Client: The target is HsaB, the reductase subunit of a flavin-dependent monooxygenase from Alphaproteobacteria.

Target sequence: MTEKQFTPTPDQSTAFREALGCFGTGVTVITTNTDQGPRAITVNSFASVSLDPPLVLWCLAKDSNRFDDFNTSRHYSIHVMGQDQQEQALRFARDGKDFSHAEWAHDPARRPQLSGCLARFDCQVHAQHDAGDHLIIVGEVQKVMYRTGKGLIFKRGQFGGFADLI

Starting minibinder: SSLLEELLGEALDLADELDPEERREFLNLFVRYLYPYIPGDFDFGNGDEEELSEEERRERRREMREAFRDFLREFREYRREYRRRQ

Predicted starting complex, target first:
């Protein structure tokens, strides 16, 4: 095996993305309500931050056509997608306004909550931080739901599932 | 809408005609082939207004269309084998 070594300049963006892809992630769909209706965005930048207070984060691209929907939201839900929800994750990735393929309802804070996900974190915005071409959105978790089951995994450009070490 | 958004829309329309196992493989192949063009936040609608020149944007779009054709070719081969086993 041959190692690759490089400076992550703009002309090396493909190699940089490949290196980032070595880190397997879950896949999340994040939802919020707007005056124009519910909105969703599919991301894999979710991370834990703190247990006390209970904080999580995700990253919102500044050039996203959904930037204003989420940048101005105070309440949102983060859904960890189950292994069988690949299509739903992709449909929201394509069109964040189309909830016709999902079973969902508002919570009391009007967050759109999707059914069937592996976990859900109902958040209020705690802080936002400028981070280059993204905004880091830190949320304080107000309510959690989760179930048993396998999560949807994304690594090196492939959807998959978790497999135990033998 | 961006080219990546259009291609994903086409892929999702085709996936509606497939059985669940075929659909899963089809969508996974789409992502594998188009991975270099998928933004980190999976927002397919914003893809090509980055720092690229107009010439670089045209080349990227041509490469993306070629990747999409390769994806379809590989899926057709998978589907022939899958159906042969049915």
């Amino acid at each position: 095996m041959t190692e690759k070594q490089f400076t992550p300049t703009p002309d090396q963006s493909t190699a940089f993305r490949e290196a980032l892809g070595c880190f397997g992630t879950g896949v999340t769909v994040i939802t919020t309500n707007t005056d124009q209706g519910p909105r969703a965005i599919t991301v894999n930048s979710f991370a834990s931050v703190s247990l006390d207070p209970p904080l999580v984060l995700w990253c919102l691209a500044k050039d996203s056509n959904r930037f204003d929907d989420f940048n101005t939201s105070r309440h949102y839900s983060i859904h960890v997608m189950g292994q069988d929800q690949q299509e739903q994750a992709l449909r929201f990735a394509r069109d964040g306004k189309d909830f016709s393929h999902a079973e969902w309802a508002h919570d009391p804070a009007r967050r759109p909550q999707l059914s069937g996900c592996l976990a859900r974190f109902d958040c209020q915005v705690h802080a936002q931080h400028d981070a280059g071409d993204h905004l880091i959105i830190v949320g304080e978790v107000q309510k959690v739901m989760y179930r048993t089951g396998k999560g949807l995994i994304f690594k090196r450009g492939q959807f998959g599932g978790f497999a135990d070490l033998i | 809408s961006s080219l990546l958004e259009e291609l994903l829309g086409e892929a999702l329309d085709l996936a509606d005609e497939l059985d669940p196992e075929e659909r899963r493989e089809f969508l996974n192949l789409f992502v594998r082939y188009l991975y270099p063009y998928i933004p980190g936040d999976f927002d397919f609608g914003n893809g090509d207004e980055e720092e690229l020149s107009e010439e670089e944007r045209r080349e990227r779009r041509r490469e993306m269309r070629e990747a999409f054709r390769d994806f379809l070719r590989e899926f057709r081969e998978y589907r022939r084998e899958y159906r042969r086993r049915q």

Consultant: Every structure and binding outcome here comes from computation, not measurement.

Client: The first trial combines D41I, F44W and E51F in the binder. How does it fare?

Consultant: It ranks lower than the start, which remains the baseline. Trp44 adds target Leu90, but Ile41 drops a hydrogen bond to target Ala61, and Phe51 only grazes target Asp63. Binder Asp43 also loses target Asn65 and Arg66. No single swap can be blamed.

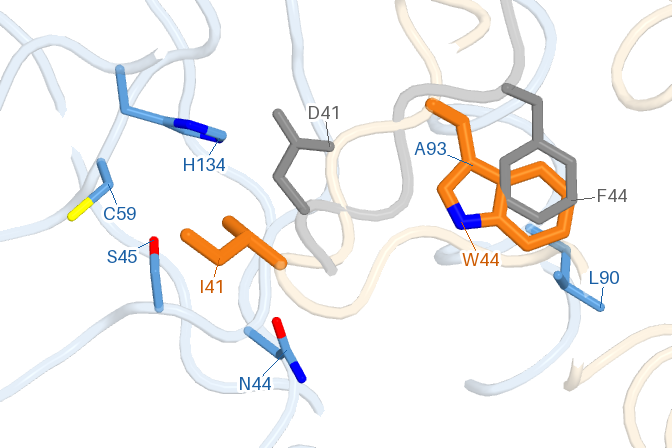
D41I and F44W near target Asn44, Leu90 and Ala93, with the old binder overlaid on the new pose, old side chains gray, new ones orange and target residues blue. The close-ups each come from a single predicted structure, whose polar contacts are dashed; a bond that most other predictions lack is treated as absent in the text.

Client: What about E50Y?

Consultant: It scores below the baseline. Tyr50 rests against target Asp63, where the loop's glutamate had no steady partner. That added contact doesn't explain the decline.

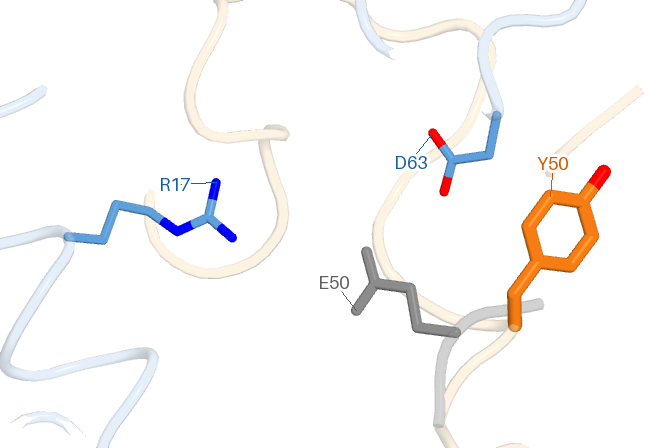
E50Y with target Arg17 and Asp63.

Client: And G40P?

Consultant: This ranks higher and becomes the baseline. Gly40 only brushed target Asn44, whereas Pro40 sits against target Arg17 and Leu20. Proline may both add nonpolar surface and stiffen the loop. Binder Glu5 and Leu8 gain contacts too, although Asp43 loses two.

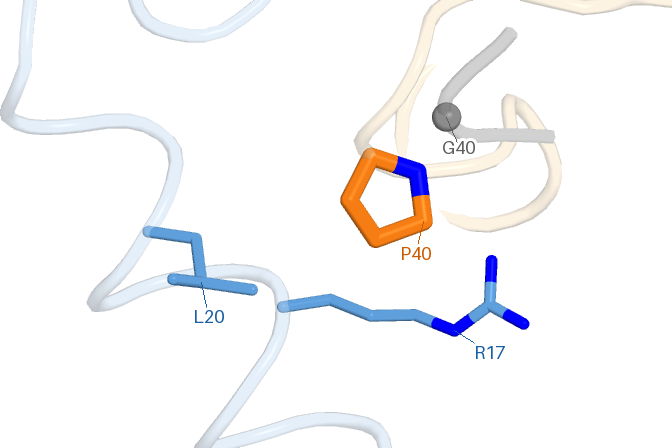
G40P with target Arg17 and Leu20.

Client: How do L8A, L12M and D41N do together?

Consultant: The design is less likely to bind, by the model. In the first helix, Ala8 loses target Leu90 and Ala93, while Met12 picks up Leu90. Asn41 trades hydrogen bonds with target Asn44 and His134 for contact with target Ala61. Their effects can't be separated.

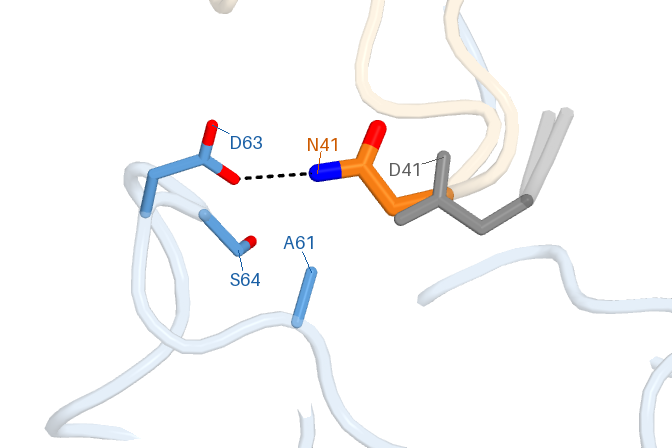
D41N near target Ala61, Asp63 and Ser64, with the old binder overlaid on the new pose.

Client: What does F42M do?

Consultant: It scores above the baseline and is carried forward. Met42 keeps target Asn44, Phe154 and Phe159, exchanging Thr42 and Val43 for Val27. A flexible hydrophobic chain may fit this largely nonpolar patch better than a rigid ring. Binder Pro40 also gains a backbone hydrogen bond to target Asn44.

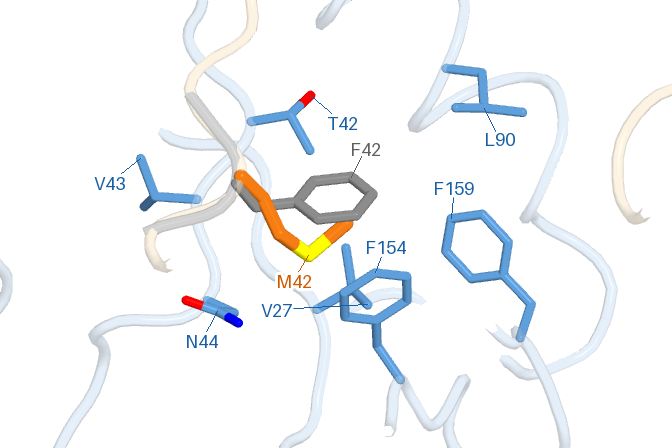
F42M among target Val27, Asn44, Phe154 and Phe159.

Client: And E5T, in the first helix?

Consultant: That ranks lower. Glu5 hydrogen-bonded to target Asn65 and Arg94 and formed a salt bridge with Arg66; Thr5 merely skims Arg94. Threonine is probably too short to reach the other two.

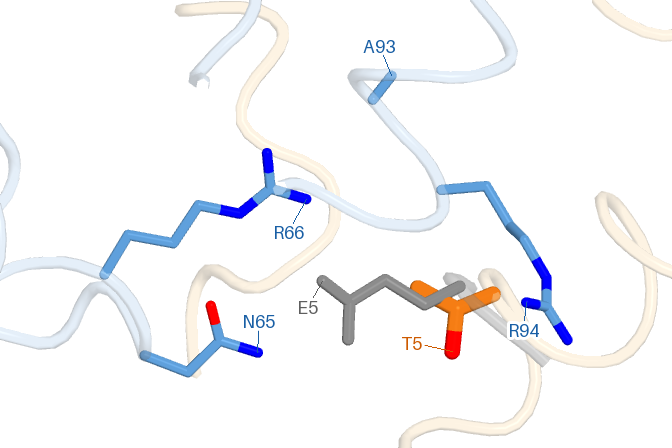
E5T with target Asn65, Arg66 and Arg94.

Client: What comes of D41L, M42Q and G45Q?

Consultant: They score far below the baseline. The original loop residues hydrogen-bonded to target Asn44, His134 and Asn65 and covered the patch around Phe154. The variant can't be placed reliably, so its contacts offer no explanation.

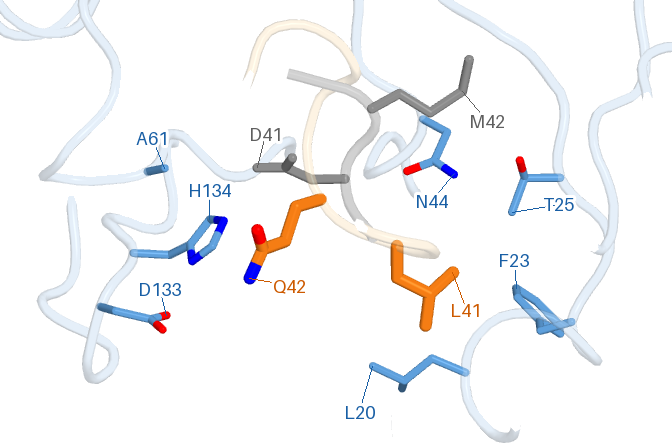
M42Q and D41L overlaid on the earlier design's pose, near target Leu20, Asn44 and His134.

Client: How about V31S, in the second helix?

Consultant: By the model, it is far less likely to bind. Val31 nestled among target Leu90, Phe154, Gly157 and Phe159. Ser31 instead hydrogen-bonds to target Gln86, and the binder shifts. Valine's branched bulk seems to help seat this helix.

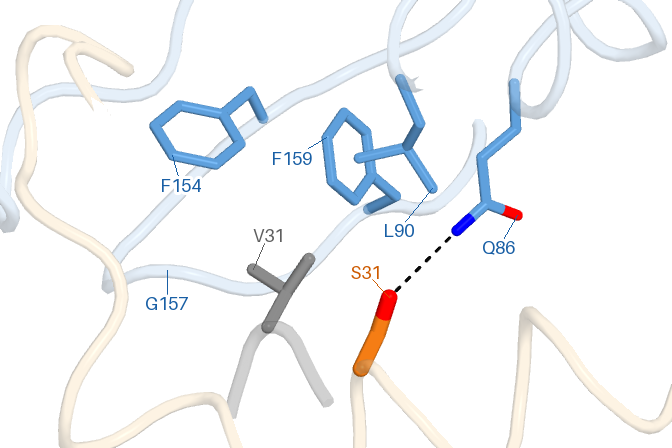
V31S with target Gln86, Leu90, Phe154 and Phe159.

Client: What happens with D41N alone?

Consultant: It ranks lower. Like aspartate, Asn41 hydrogen-bonds to target Asn44 and His134, and it adds the backbone of Cys59. Elsewhere, binder Pro40 and Asp48 lose polar contacts while Asn28 and Asn46 gain them, leaving no clear cause.

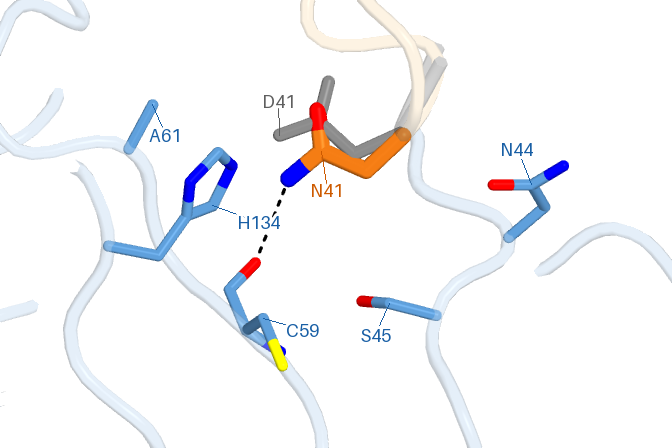
D41N with target Asn44, Cys59 and His134.

Client: And the swap D48E?

Consultant: It scores about level, so the baseline stays. Either acid forms a salt bridge from the loop to target Arg17, and the extra length appears unimportant.

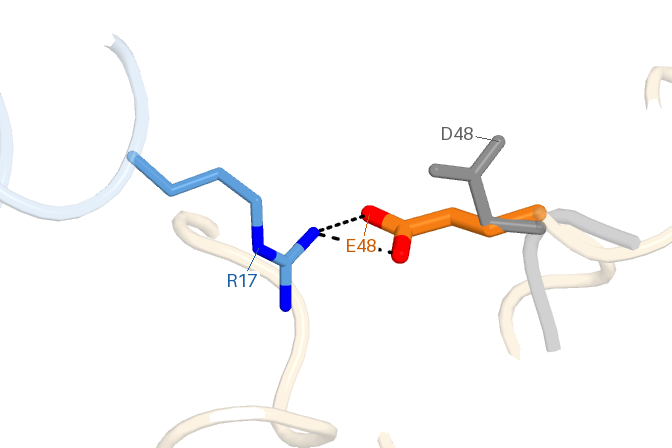
D48E with target Arg17.

Client: What about R24Y, D41Q and E50R?

Consultant: The ranking hardly moves, and none is kept. Tyr24 engages target Gln86, Phe159 and Gly160, where arginine only grazed Gln86. Gln41 retains aspartate's hydrogen bonds, and Arg50 replaces a like-charge approach to target Asp63 with salt bridges to it and Asp133. However, binder Arg23 loses its bridge to target Glu87, so gains and losses may cancel.

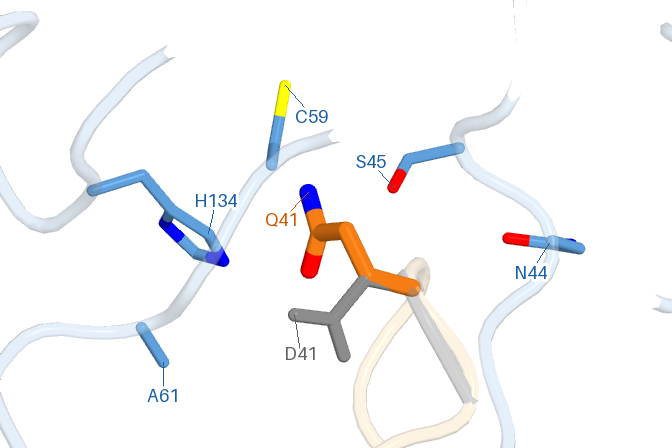
D41Q with target Asn44 and His134.

Client: How does I38F fare?

Consultant: It ranks far lower. This loop position keeps its backbone hydrogen bond to target Arg17 and now reaches target Phe154, which binder Val31 loses. The ring may crowd the second helix.

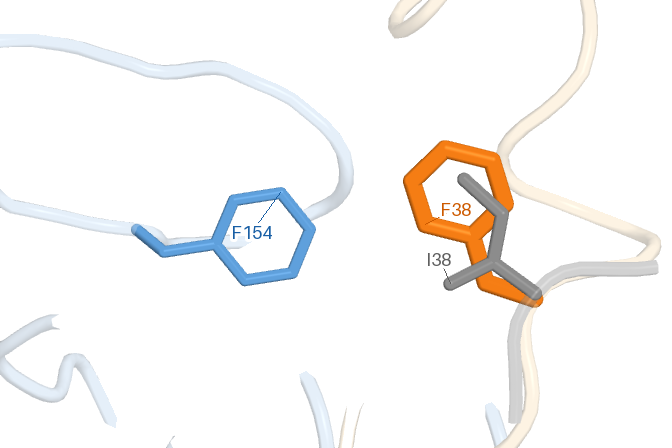
I38F with target Phe154.

Client: And F44V?

Consultant: That scores far below the baseline. Both side chains touch target Ala93, but binder Glu5 loses target Arg66 and binder Asn46 loses target Ala61. Phenylalanine may brace the loop, though the contacts don't fully explain so large a drop.

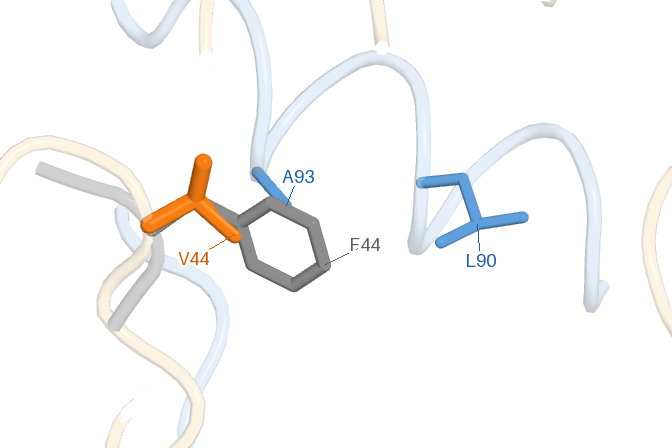
F44V with target Leu90 and Ala93.

Client: What do E5Q, V31T and D48E give?

Consultant: A design more likely to bind, by the model, and all three enter the baseline. Gln5 keeps target Asn65, loses the Arg66 salt bridge and bonds to the backbone of Ala93. Thr31, branched like valine, retains target Leu90, Gly157 and Phe159, loses Phe154 and adds a hydrogen bond to Gly157's backbone. Glu48 still pairs with target Arg17. Since D48E alone was neutral, the gain probably involves one or both of the other swaps.

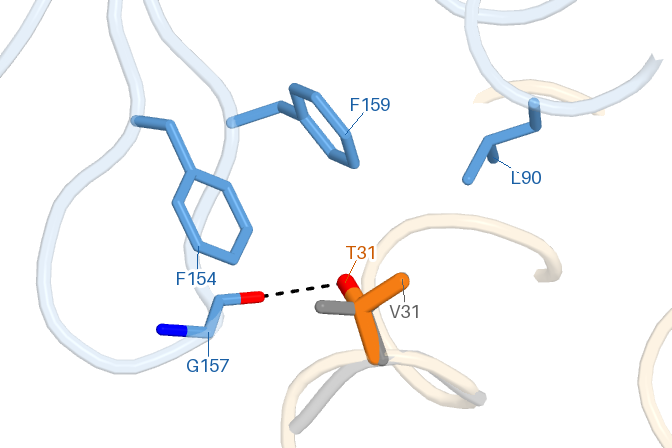
V31T with target Leu90, Phe154, Gly157 and Phe159.

Client: How about L8D, L12W and E51Q?

Consultant: This trial ranks far lower. Asp8 forms a salt bridge with target Arg94 but gives up Leu90 and Ala93, while Trp12 spreads onto target Glu87 and Leu90. Gln51 leaves target Asp63 and brushes Pro10. Binder Gln5 loses its hydrogen bonds, suggesting a less well seated first helix.

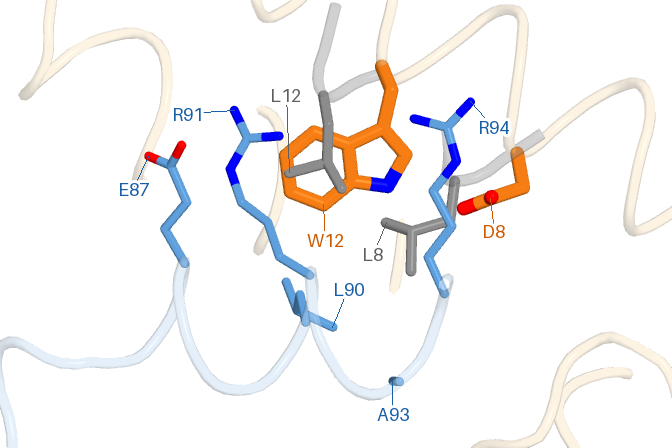
L12W and L8D with target Glu87, Leu90, Arg91 and Arg94.

Client: And M42Q by itself?

Consultant: The model makes it far less likely to bind. Met42 lay against target Val27, Val43, Asn44, Phe154 and Phe159; Gln42 only skims target Thr42, Val43 and Asn44. The two are similar in length, so the polar amide is the likely problem.

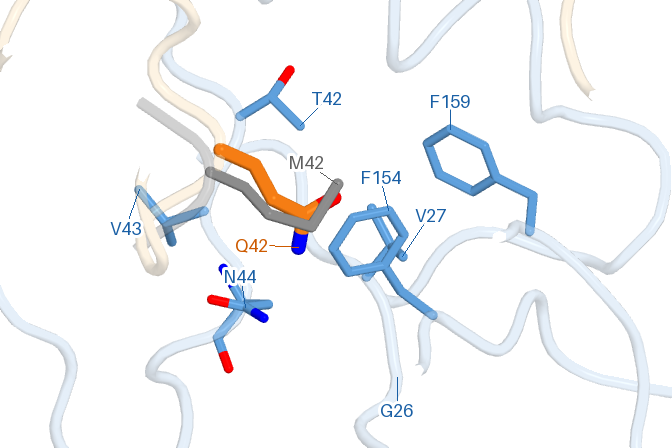
M42Q among target Val27, Val43, Phe154 and Phe159.

Client: What does P36Y do?

Consultant: It scores far below the baseline. In the second helix, Pro36 made a backbone hydrogen bond to target Arg17, whereas Tyr36 finds no lasting partner. Neighbouring Tyr35 loses target Phe154, so proline may set the local backbone shape.

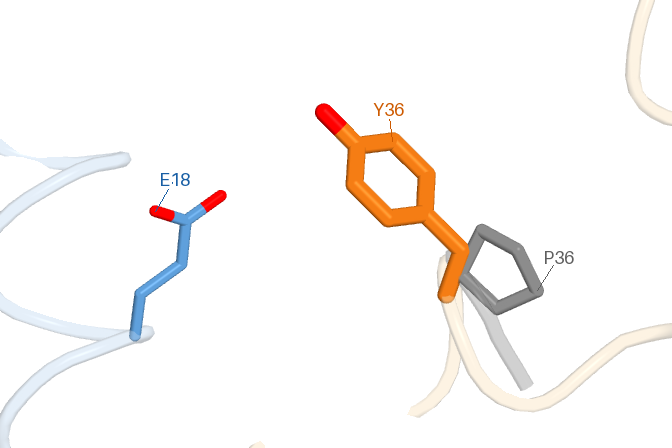
P36Y near target Glu18, with the old binder overlaid on the new pose.

Client: And Y35L, D43P and E51Q?

Consultant: Together they rank far lower. Leu35 lacks tyrosine's contact with target Phe154. Pro43 gains target Ala93 but drops the hydrogen bond to Ser64, and Gln51 moves from target Asp63 to Pro10. Binder Asp41 also loses its backbone pairing with target Asn44. The loop may be distorted, but no one swap is isolated.

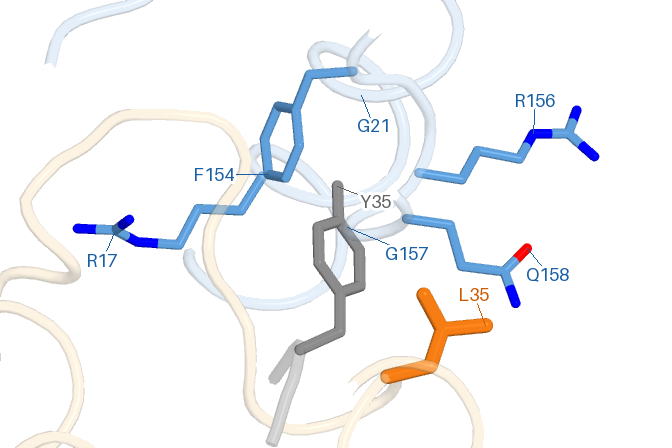
Y35L with target Phe154, Arg156 and Gly157.

Client: Which design is best overall?

Consultant: The one carrying E5Q, V31T, G40P, F42M and D48E. It ranks far higher than the start, with a confidently predicted interface.

Final sequence: SSLLQELLGEALDLADELDPEERREFLNLFTRYLYPYIPPDMDFGNGEEEELSEEERRERRREMREAFRDFLREFREYRREYRRRQ

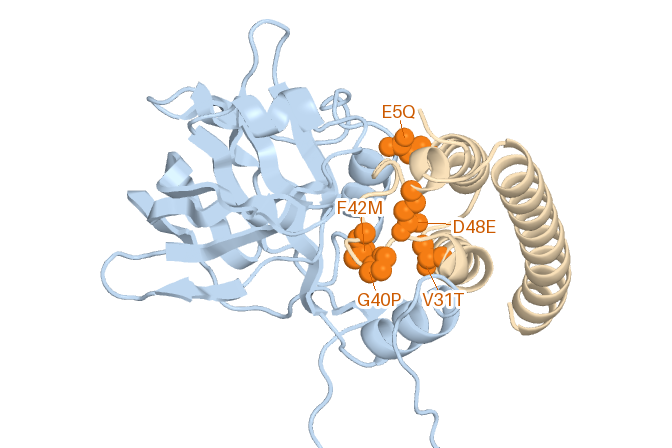
The final complex, with the target pale blue, the binder pale orange and side chains that differ from the start as orange spheres.

Client: So what does this target want from a binder?

Consultant: The predictions favor covering target Leu90, Phe154 and Phe159 with well-fitting side chains. On the binder, that means flexible, hydrophobic Met42 and a small branched residue at 31, threonine in the best design. Leu8 and Tyr35 also cover this surface, though neither was changed alone.

In and beside the binder's loop, they favor Pro36, Ile38, Pro40, Asp41 and Phe44, with backbone hydrogen bonds to target Asn44, Ser64 and Asn65. A long polar side chain suits binder position 5, reaching target Asn65, and either acid at 48 pairs with target Arg17.

They disfavor glutamine at binder position 42, serine at 31, shorter side chains at 5 or 44, and the aromatic rings tried at 36, 38 and 50. An added contact does not by itself improve predicted binding, so check what the rest of the interface gives up.